The target is a bacterial ribulose-phosphate 3-epimerase.

Target sequence: MIPSDDSIRSTFQILPSILSSDFCRLGEQVHELEQAGCQVLHLDVMDGHFVPNLTIGPPLVKSLSKGTEMAFDVHLMVTDPDQWTEAFDFPNTRCITVHAEAGCHVHRSLQKIRDQGKMAGLALNPATPLEILEYLWPSLDLILLMTVNPGFGGQSFIESCRGKIASLRKLIEDRTGGKVILEIDGGVHSGNLEELAGLGAQWVVTGNALFSQGQLSRDYRAFQQKGCSAWPGFSS

Starting binder sequence: GITVTFKSSDYEDFLRDAKAAYDFYKDDDDPDALYYFEFGSQYTNVKANLSMSQLEQLYEKAKNYKDSGGEYITLVLN

Folding the sequences together gives this model.
Amino acid sequence: MIPSDDSIRSTFQILPSILSSDFCRLGEQVHELEQAGCQVLHLDVMDGHFVPNLTIGPPLVKSLSKGTEMAFDVHLMVTDPDQWTEAFDFPNTRCITVHAEAGCHVHRSLQKIRDQGKMAGLALNPATPLEILEYLWPSLDLILLMTVNPGFGGQSFIESCRGKIASLRKLIEDRTGGKVILEIDGGVHSGNLEELAGLGAQWVVTGNALFSQGQLSRDYRAFQQKGCSAWPGFSS
Amino acid sequence: GITVTFKSSDYEDFLRDAKAAYDFYKDDDDPDALYYFEFGSQYTNVKANLSMSQLEQLYEKAKNYKDSGGEYITLVLN
Repeated sequence: MIPSDDSIRSTFQILPSILSSDFCRLGEQVHELEQAGCQVLHLDVMDGHFVPNLTIGPPLVKSLSKGTEMAFDVHLMVTDPDQWTEAFDFPNTRCITVHAEAGCHVHRSLQKIRDQGKMAGLALNPATPLEILEYLWPSLDLILLMTVNPGFGGQSFIESCRGKIASLRKLIEDRTGGKVILEIDGGVHSGNLEELAGLGAQWVVTGNALFSQGQLSRDYRAFQQKGCSAWPGFSS
Repeated sequence: GITVTFKSSDYEDFLRDAKAAYDFYKDDDDPDALYYFEFGSQYTNVKANLSMSQLEQLYEKAKNYKDSGGEYITLVLN
């Protein structure tokens, strides 16, 4: 499992969410992102039960895996996620994230993902307290803080999540020495990126701000450069 | 033009986001480029693709806004 893509684990990354892409031009947009230097794509999987929307399945991800060298960050917004961790396990898959609120046995689900050789991620909805992590630290590679309520793109950033990001950064440093990725997803744009990166957001899922005006390579590079410059890293 | 309206109670947050968006893009020298601006609160949801001139006007007009006591603030971008 080590050392595939160790550089992406230790660095700031903008993760374009393909949910905001033009699906009729997805292959072209992914190629454009790869040429711009993008290393990780964010894949939002919704089942219509955990959230009131339905998005993508394994056949689409399989087709993507044949056309790009980028890593995949698979975000499972599904009930009963254990049946789906293997279904989305492609050569490009580096991280598989399940929701704490999905009703699964979280400790077991995280171990299953690690046994597949992938980074195990846990996503927390805005209202879910960080204390849920207390007994999970040895099992975690990534924590995704939702900064909007999951289910739809284009939502505005929830302001109370700023403090939650800062608190989680401290916990990651204290409990892991900086070895767990802090990811955020929801409402990131040019007006808040640098501040959120400065608070400790290391992997930043970005949708409409990258895709909405047909300047994908320019906007990806600007977000990646400015976020990377603002992210303080860890002192270890 | 474009007209942007937001609640006066959002002023400090709007100004923060407008300044940050302007600073984010201001060194780009493509006169035909558009720049995505977004601001959201419980009262306001603004999303627009703006020219550099419009983005600069957004920030400058927000920064120089003189409180008239109204419940809403309206900025006109030409």

All structures and outcomes here are computed by comparing predicted interfaces, and none is measured.

## Step 1: p.Thr44Ser

The p.Thr44Ser variant shows essentially unchanged predicted binding. Neither side chain makes lasting contact with the target from this site on the binder's third strand, so losing a methyl group probably matters little. The starting design remains the running best.

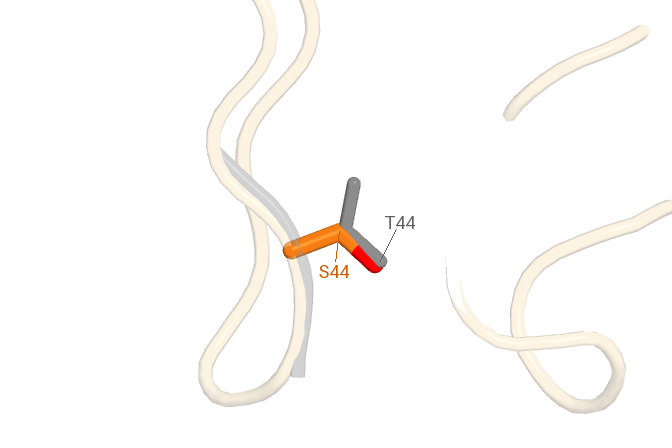
Close-up of p.Thr44Ser, with the old side chain gray, the new one orange, and no target residue (otherwise blue) near enough to draw. Dashes in these pictures mark polar contacts in a single prediction; the description keeps to bonds found in a majority of the models.

## Step 2: p.Arg16Lys + p.Leu34Lys + p.Lys47Glu + p.Ala48Ile

This combination is predicted to impair binding and is dropped. Beforehand, binder Arg16 forms a salt bridge with target Glu159, while Leu34 and Lys47 make backbone-mediated hydrogen bonds to target Arg218 and Gly154, respectively. Ala48 has no regular partner. The mutant cannot be placed reliably, and no single mutation can be blamed.

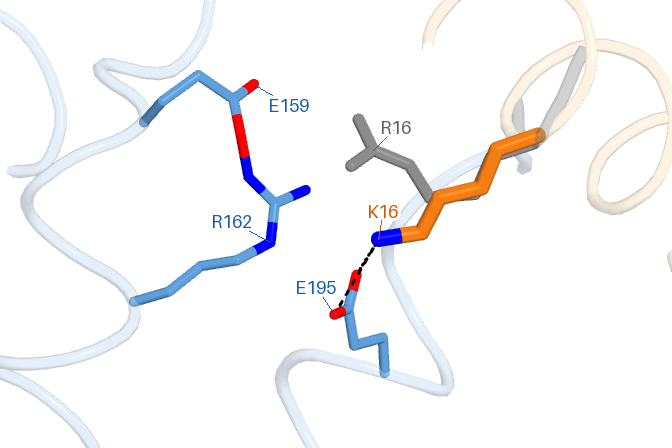
Close-up of p.Arg16Lys with target Glu159, Arg162 and Glu195.

## Step 3: p.Ala33Val

Predicted affinity with p.Ala33Val shows no real departure from the running best. In this binder loop, alanine only grazes target Arg218, whereas valine rests against it. Binder Asn49, however, loses its hydrogen bond to the backbone of target Ser212. The two effects may cancel, and Ala33 stays.

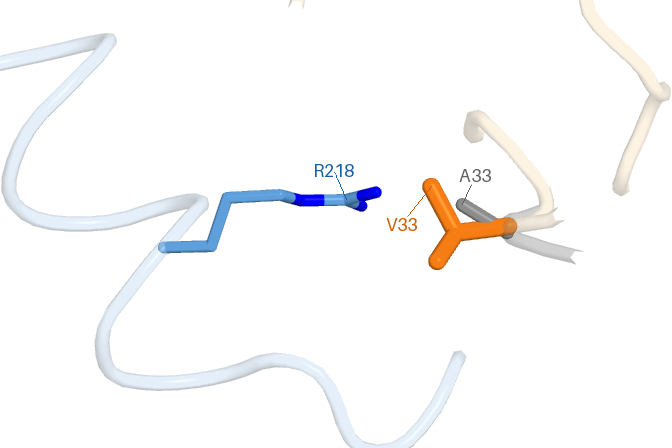
Close-up of p.Ala33Val with target Arg218.

## Step 4: p.Lys47Glu

Under p.Lys47Glu, the interface is expected to become weaker. Lysine on the binder's third strand hydrogen-bonds to the backbone of target Gly154. Glutamate is shorter and cannot donate to a backbone carbonyl, and it merely brushes target Asn208. The lost bond plausibly explains the decline, and Lys47 stays.

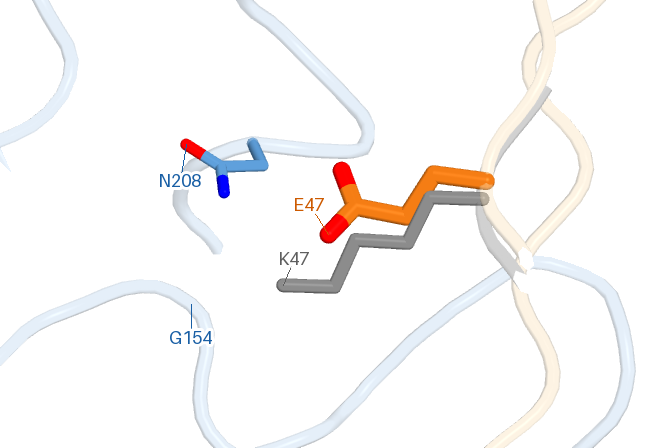
Close-up of p.Lys47Glu with target Gly154 and Asn208.

## Step 5: p.Ala21Phe

If p.Ala21Phe is applied, predicted binding goes down. Alanine in the binder's first helix lightly touches the target loop at Ser190 and Gly191. With phenylalanine, no dependable arrangement emerges, perhaps because the ring needs more room than this spot offers. The mutation is discarded.

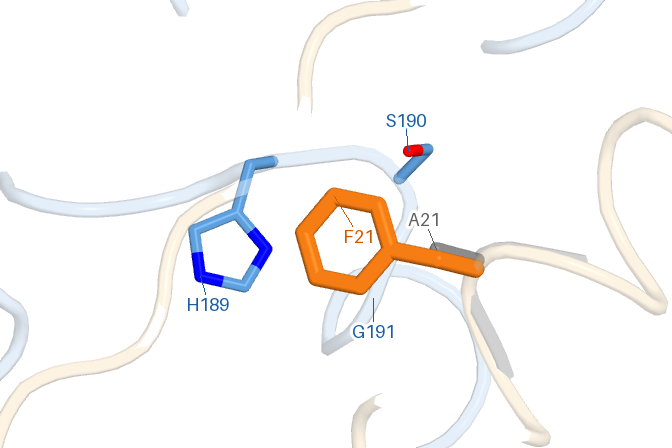
Close-up of p.Ala21Phe with target His189, Ser190 and Gly191.

## Step 6: p.Ala21Ser

With p.Ala21Ser, modelled binding goes up. Serine stays small but turns a faint contact into hydrogen bonds with target Ser190 and the Gly191 backbone. Binder Asn49 also settles against target Gln213. A compact hydroxyl seems to suit this polar loop, and the variant becomes the running best.

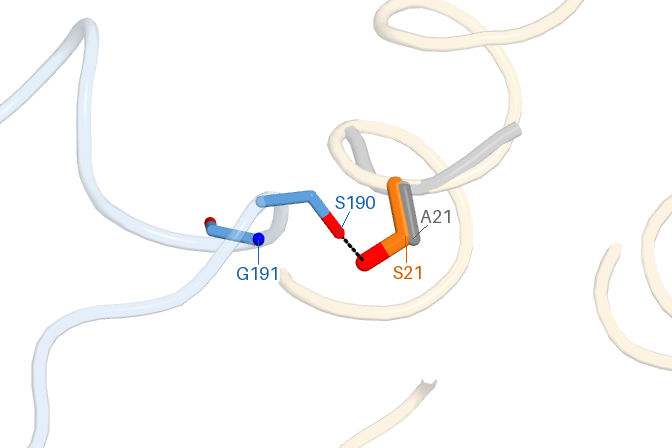
Close-up of p.Ala21Ser with target Ser190 and Gly191.

## Step 7: p.Asp13Asn

The p.Asp13Asn variant shows improved predicted binding. Aspartate in the binder's first helix puts a negative charge near target Glu159. Asparagine keeps the shape and polarity without the charge and just touches that glutamate. Relief of repulsion may contribute, although binder Asn49 loses its packing against target Gln213. Asn13 joins the running best.

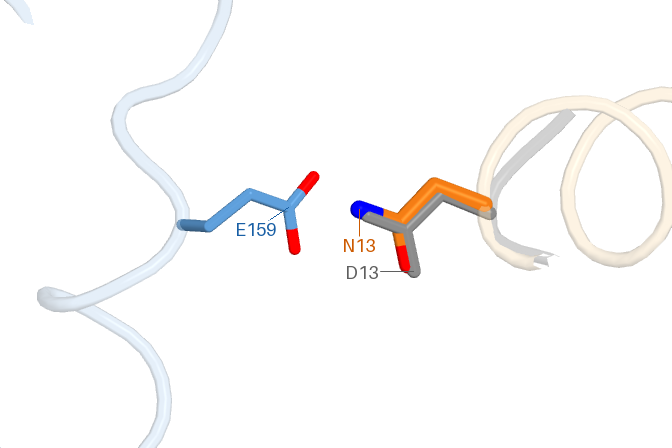
Close-up of p.Asp13Asn with target Glu159.

## Step 8: p.Ala20Gly + p.Tyr25Arg + p.Leu34Phe + p.Asn45Asp

This combination is predicted to improve binding, and all four mutations are carried forward. In the binder's first helix, Arg25 trades tyrosine's contact with target Ser190 for a salt bridge to Asp219, despite nearby positive Arg218. Gly20 only skims target Ser190, Gly191 and Glu194, where alanine rested on Gly191. Phe34 keeps a backbone hydrogen bond to target Arg218 and adds one to Gln213. Position 45 remains without a steady partner.

Elsewhere, binder Asp17 gains a hydrogen bond to target His189, while binder Ser21, Phe24 and Asp28 lose, respectively, packing against Ser190, packing against Leu193 and a salt bridge to Arg218. This step cannot apportion the credit.

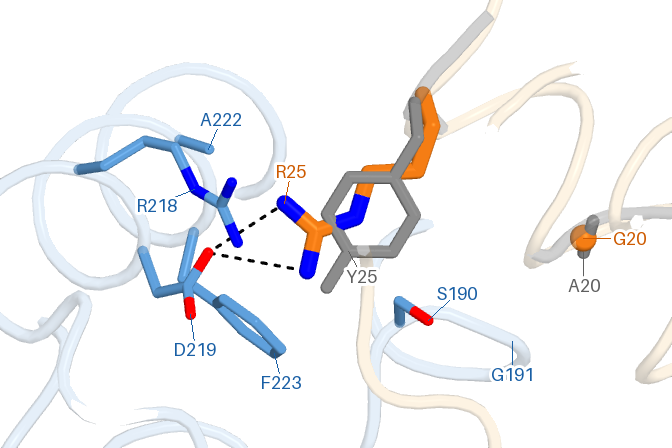
Close-up of p.Tyr25Arg and p.Ala20Gly with target Ser190, Gly191, Arg218, Asp219, Ala222 and Phe223.

## Step 9: p.Asn13Ala

Predicted affinity with p.Asn13Ala declines from the running best. The light touch on target Glu159 disappears, although binder Arg16 gains contact with target Arg162, and Phe24 a backbone hydrogen bond to Lys226. Alanine is uncharged too, so neutrality alone cannot explain the preference for asparagine. Its polar amide may matter, and Asn13 stays.

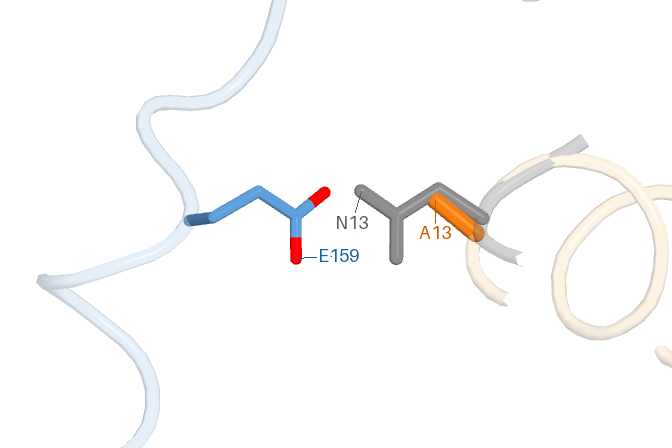
Close-up of p.Asn13Ala with target Glu159.

## Step 10: p.Arg16Gly + p.Phe34Leu + p.Tyr36His + p.Gly40Ala

Under these mutations, the interface is expected to become much weaker. In the running best, binder Arg16 pairs with target Glu159, Phe34 bonds to Gln213 and Arg218, Tyr36 lies against Ala209, Ser212 and Gln213, and Gly40 grazes Ser156. The mutant's placement is too uncertain to read. Disturbing several anchors together may be the cause, and the set is dropped.

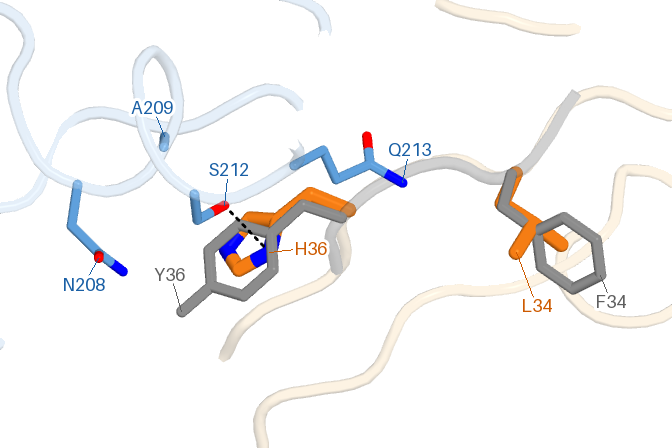
Close-up of p.Tyr36His and p.Phe34Leu with target Asn208, Ala209, Ser212 and Gln213.

## Step 11: p.Phe24Ile

If p.Phe24Ile is applied, predicted binding goes down sharply. Both residues reach from the binder's first helix to target Ser190, Ala222, Phe223 and Lys226, so the partners alone do not explain the drop. A flat ring may fill this site better than a branched chain. Binder Asp17 also swaps its His189 hydrogen bond for contact with Gly191, and Asp23 nears the like-charged target Glu194 while gaining a backbone bond to Lys226. Phe24 stays.

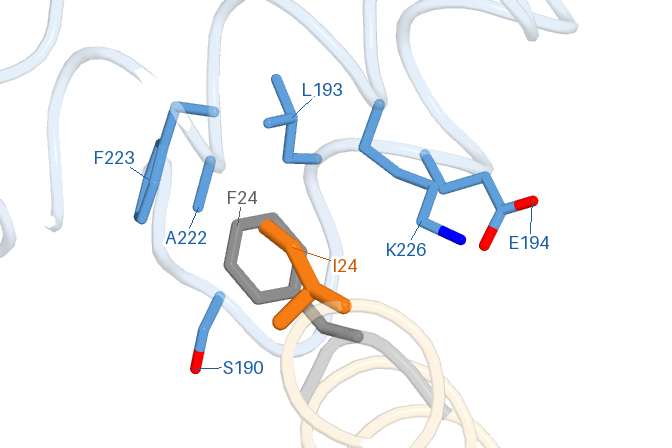
Close-up of p.Phe24Ile with target Ser190, Leu193, Glu194, Ala222, Phe223 and Lys226.

## Step 12: p.Tyr35Leu

With p.Tyr35Leu, modelled binding goes down. Tyrosine on the binder's second strand lies against target Arg218, and aromatic rings are good partners for arginine. Leucine holds no such contact, and a backbone hydrogen bond gained between binder Phe24 and target Lys226 apparently fails to compensate. Tyr35 stays.

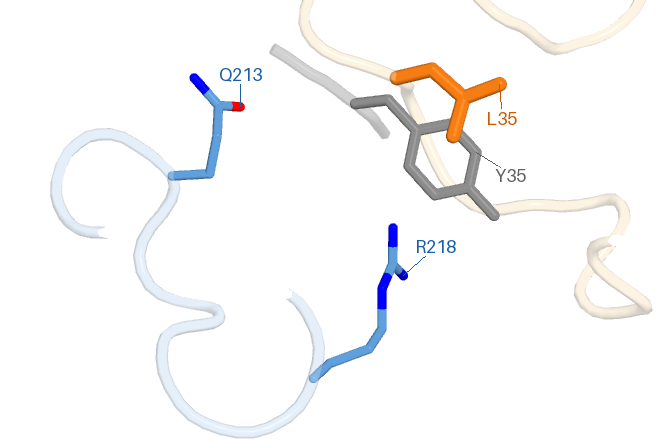
Close-up of p.Tyr35Leu with target Gln213 and Arg218.

## Step 13: p.Arg16Gln

The p.Arg16Gln variant shows reduced predicted binding. Glutamine gives up the salt bridge to target Glu159 and hydrogen-bonds to Glu195 instead, while binder Phe24 gains its backbone bond to Lys226. The bridge seems worth more than both, even with positive target Arg162 close by. Arg16 stays.

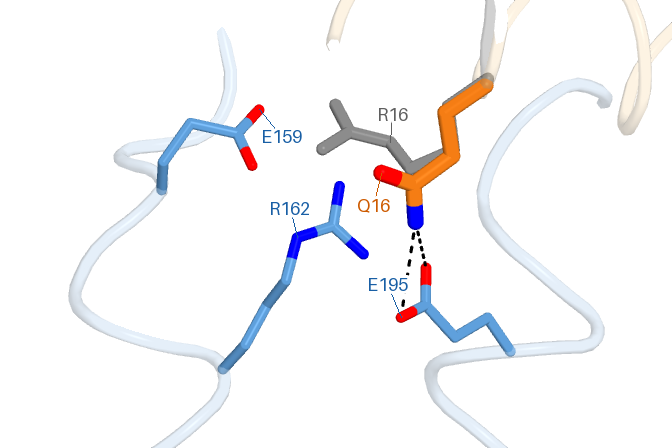
Close-up of p.Arg16Gln with target Glu159, Arg162 and Glu195.

## Step 14: p.Arg25Leu

The p.Arg25Leu mutation is predicted to impair binding. Leucine cannot pair with target Asp219 and only brushes Ser190, and binder Phe34 loses its backbone bond to Arg218. New salt bridges, from binder Asp17 to target Arg162 and Asp27 to Lys226, do not appear to make up the loss. This supports a role for Arg25, which stays.

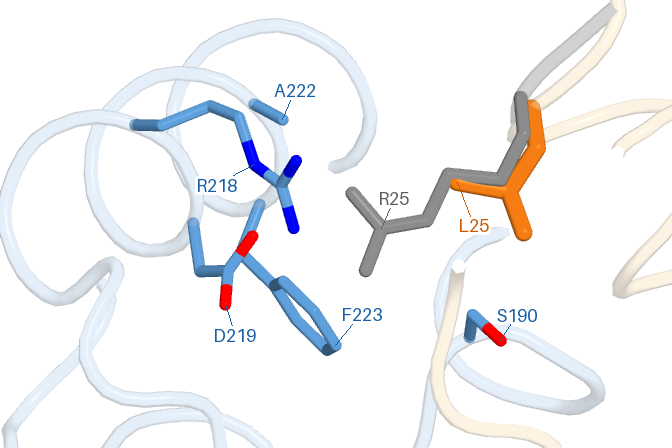
Close-up of p.Arg25Leu with target Ser190, Arg218, Asp219, Ala222 and Phe223.

## Step 15: p.Ser21Ala

Predicted affinity with p.Ser21Ala is about level with the running best. The hydrogen bonds to target Ser190 and Gly191 fade to light contact, and binder Asp17 loses its bond to His189. The contacts do not explain this tolerance, but serine's earlier advantage seems to depend on the surrounding sequence. Ser21 stays.

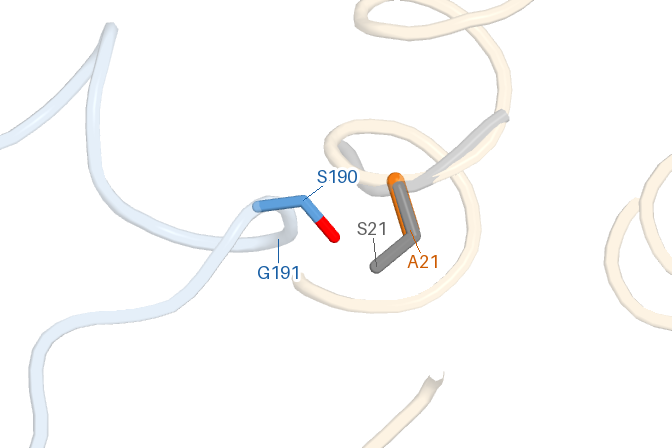
Close-up of p.Ser21Ala with target Ser190 and Gly191.

## Step 16: p.Asn13Asp + p.Phe24Leu + p.Phe34Tyr + p.Glu38Asp

Under these mutations, the interface is expected to become far weaker. They restore the negative charge that lay near target Glu159, remove the ring facing Phe223, add a hydroxyl to the residue bonded to Gln213 and Arg218, and shorten the side chain resting on His189. No trustworthy complex emerges. Earlier steps cast suspicion on binder positions 13 and 24, but neither is isolated here, and the set is dropped.

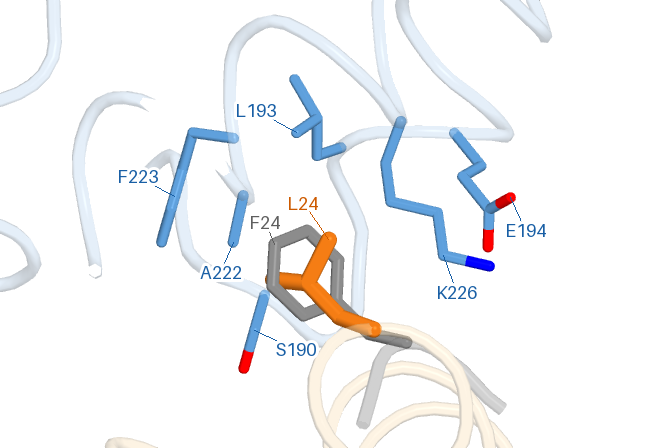
Close-up of p.Phe24Leu with target Ser190, Leu193, Glu194, Ala222, Phe223 and Lys226.

## What the predictions favor

The overall best is the design from step 8, carrying p.Asp13Asn + p.Ala20Gly + p.Ala21Ser + p.Tyr25Arg + p.Leu34Phe + p.Asn45Asp. Its interface is modelled with confidence, and it is predicted to bind far better than the starting design.

Final binder sequence: GITVTFKSSDYENFLRDAKGSYDFRKDDDDPDAFYYFEFGSQYTDVKANLSMSQLEQLYEKAKNYKDSGGEYITLVLN

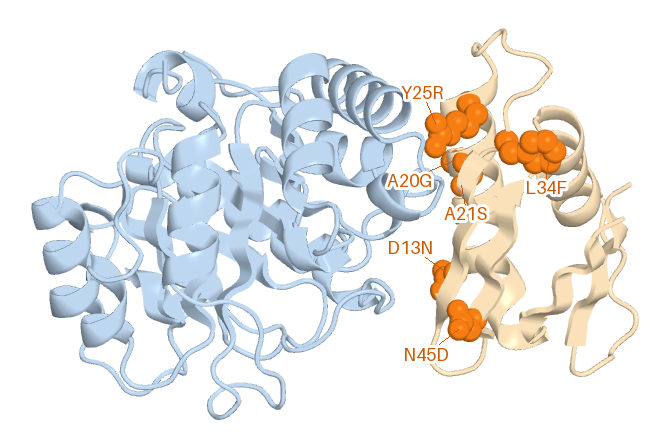
The whole final complex, with the target pale blue, the binder pale orange and side chains that differ from the start as orange spheres.

Along the binder's first helix, the predictions favor an aromatic ring at 24 against target Ala222, Phe223 and Lys226, and arginines at 16 and 25 to pair with Glu159 and Asp219. They prefer a neutral amide at 13 and a small residue, serine or alanine, at 21.

Beyond the helix, they favor tyrosine at 35 against target Arg218 and, as tested in the starting design, lysine over glutamate at 47. Binder Phe34, Tyr36 and Asn49 gather around target Gln213, and Asp17 and Glu38 meet His189, though none of these is tested alone.

The changes to avoid, by these predictions, are a negative charge beside target Glu159, bulk at binder position 21, aliphatic replacements for the rings at 24 and 35, and uncharged replacements for Arg16 or Arg25.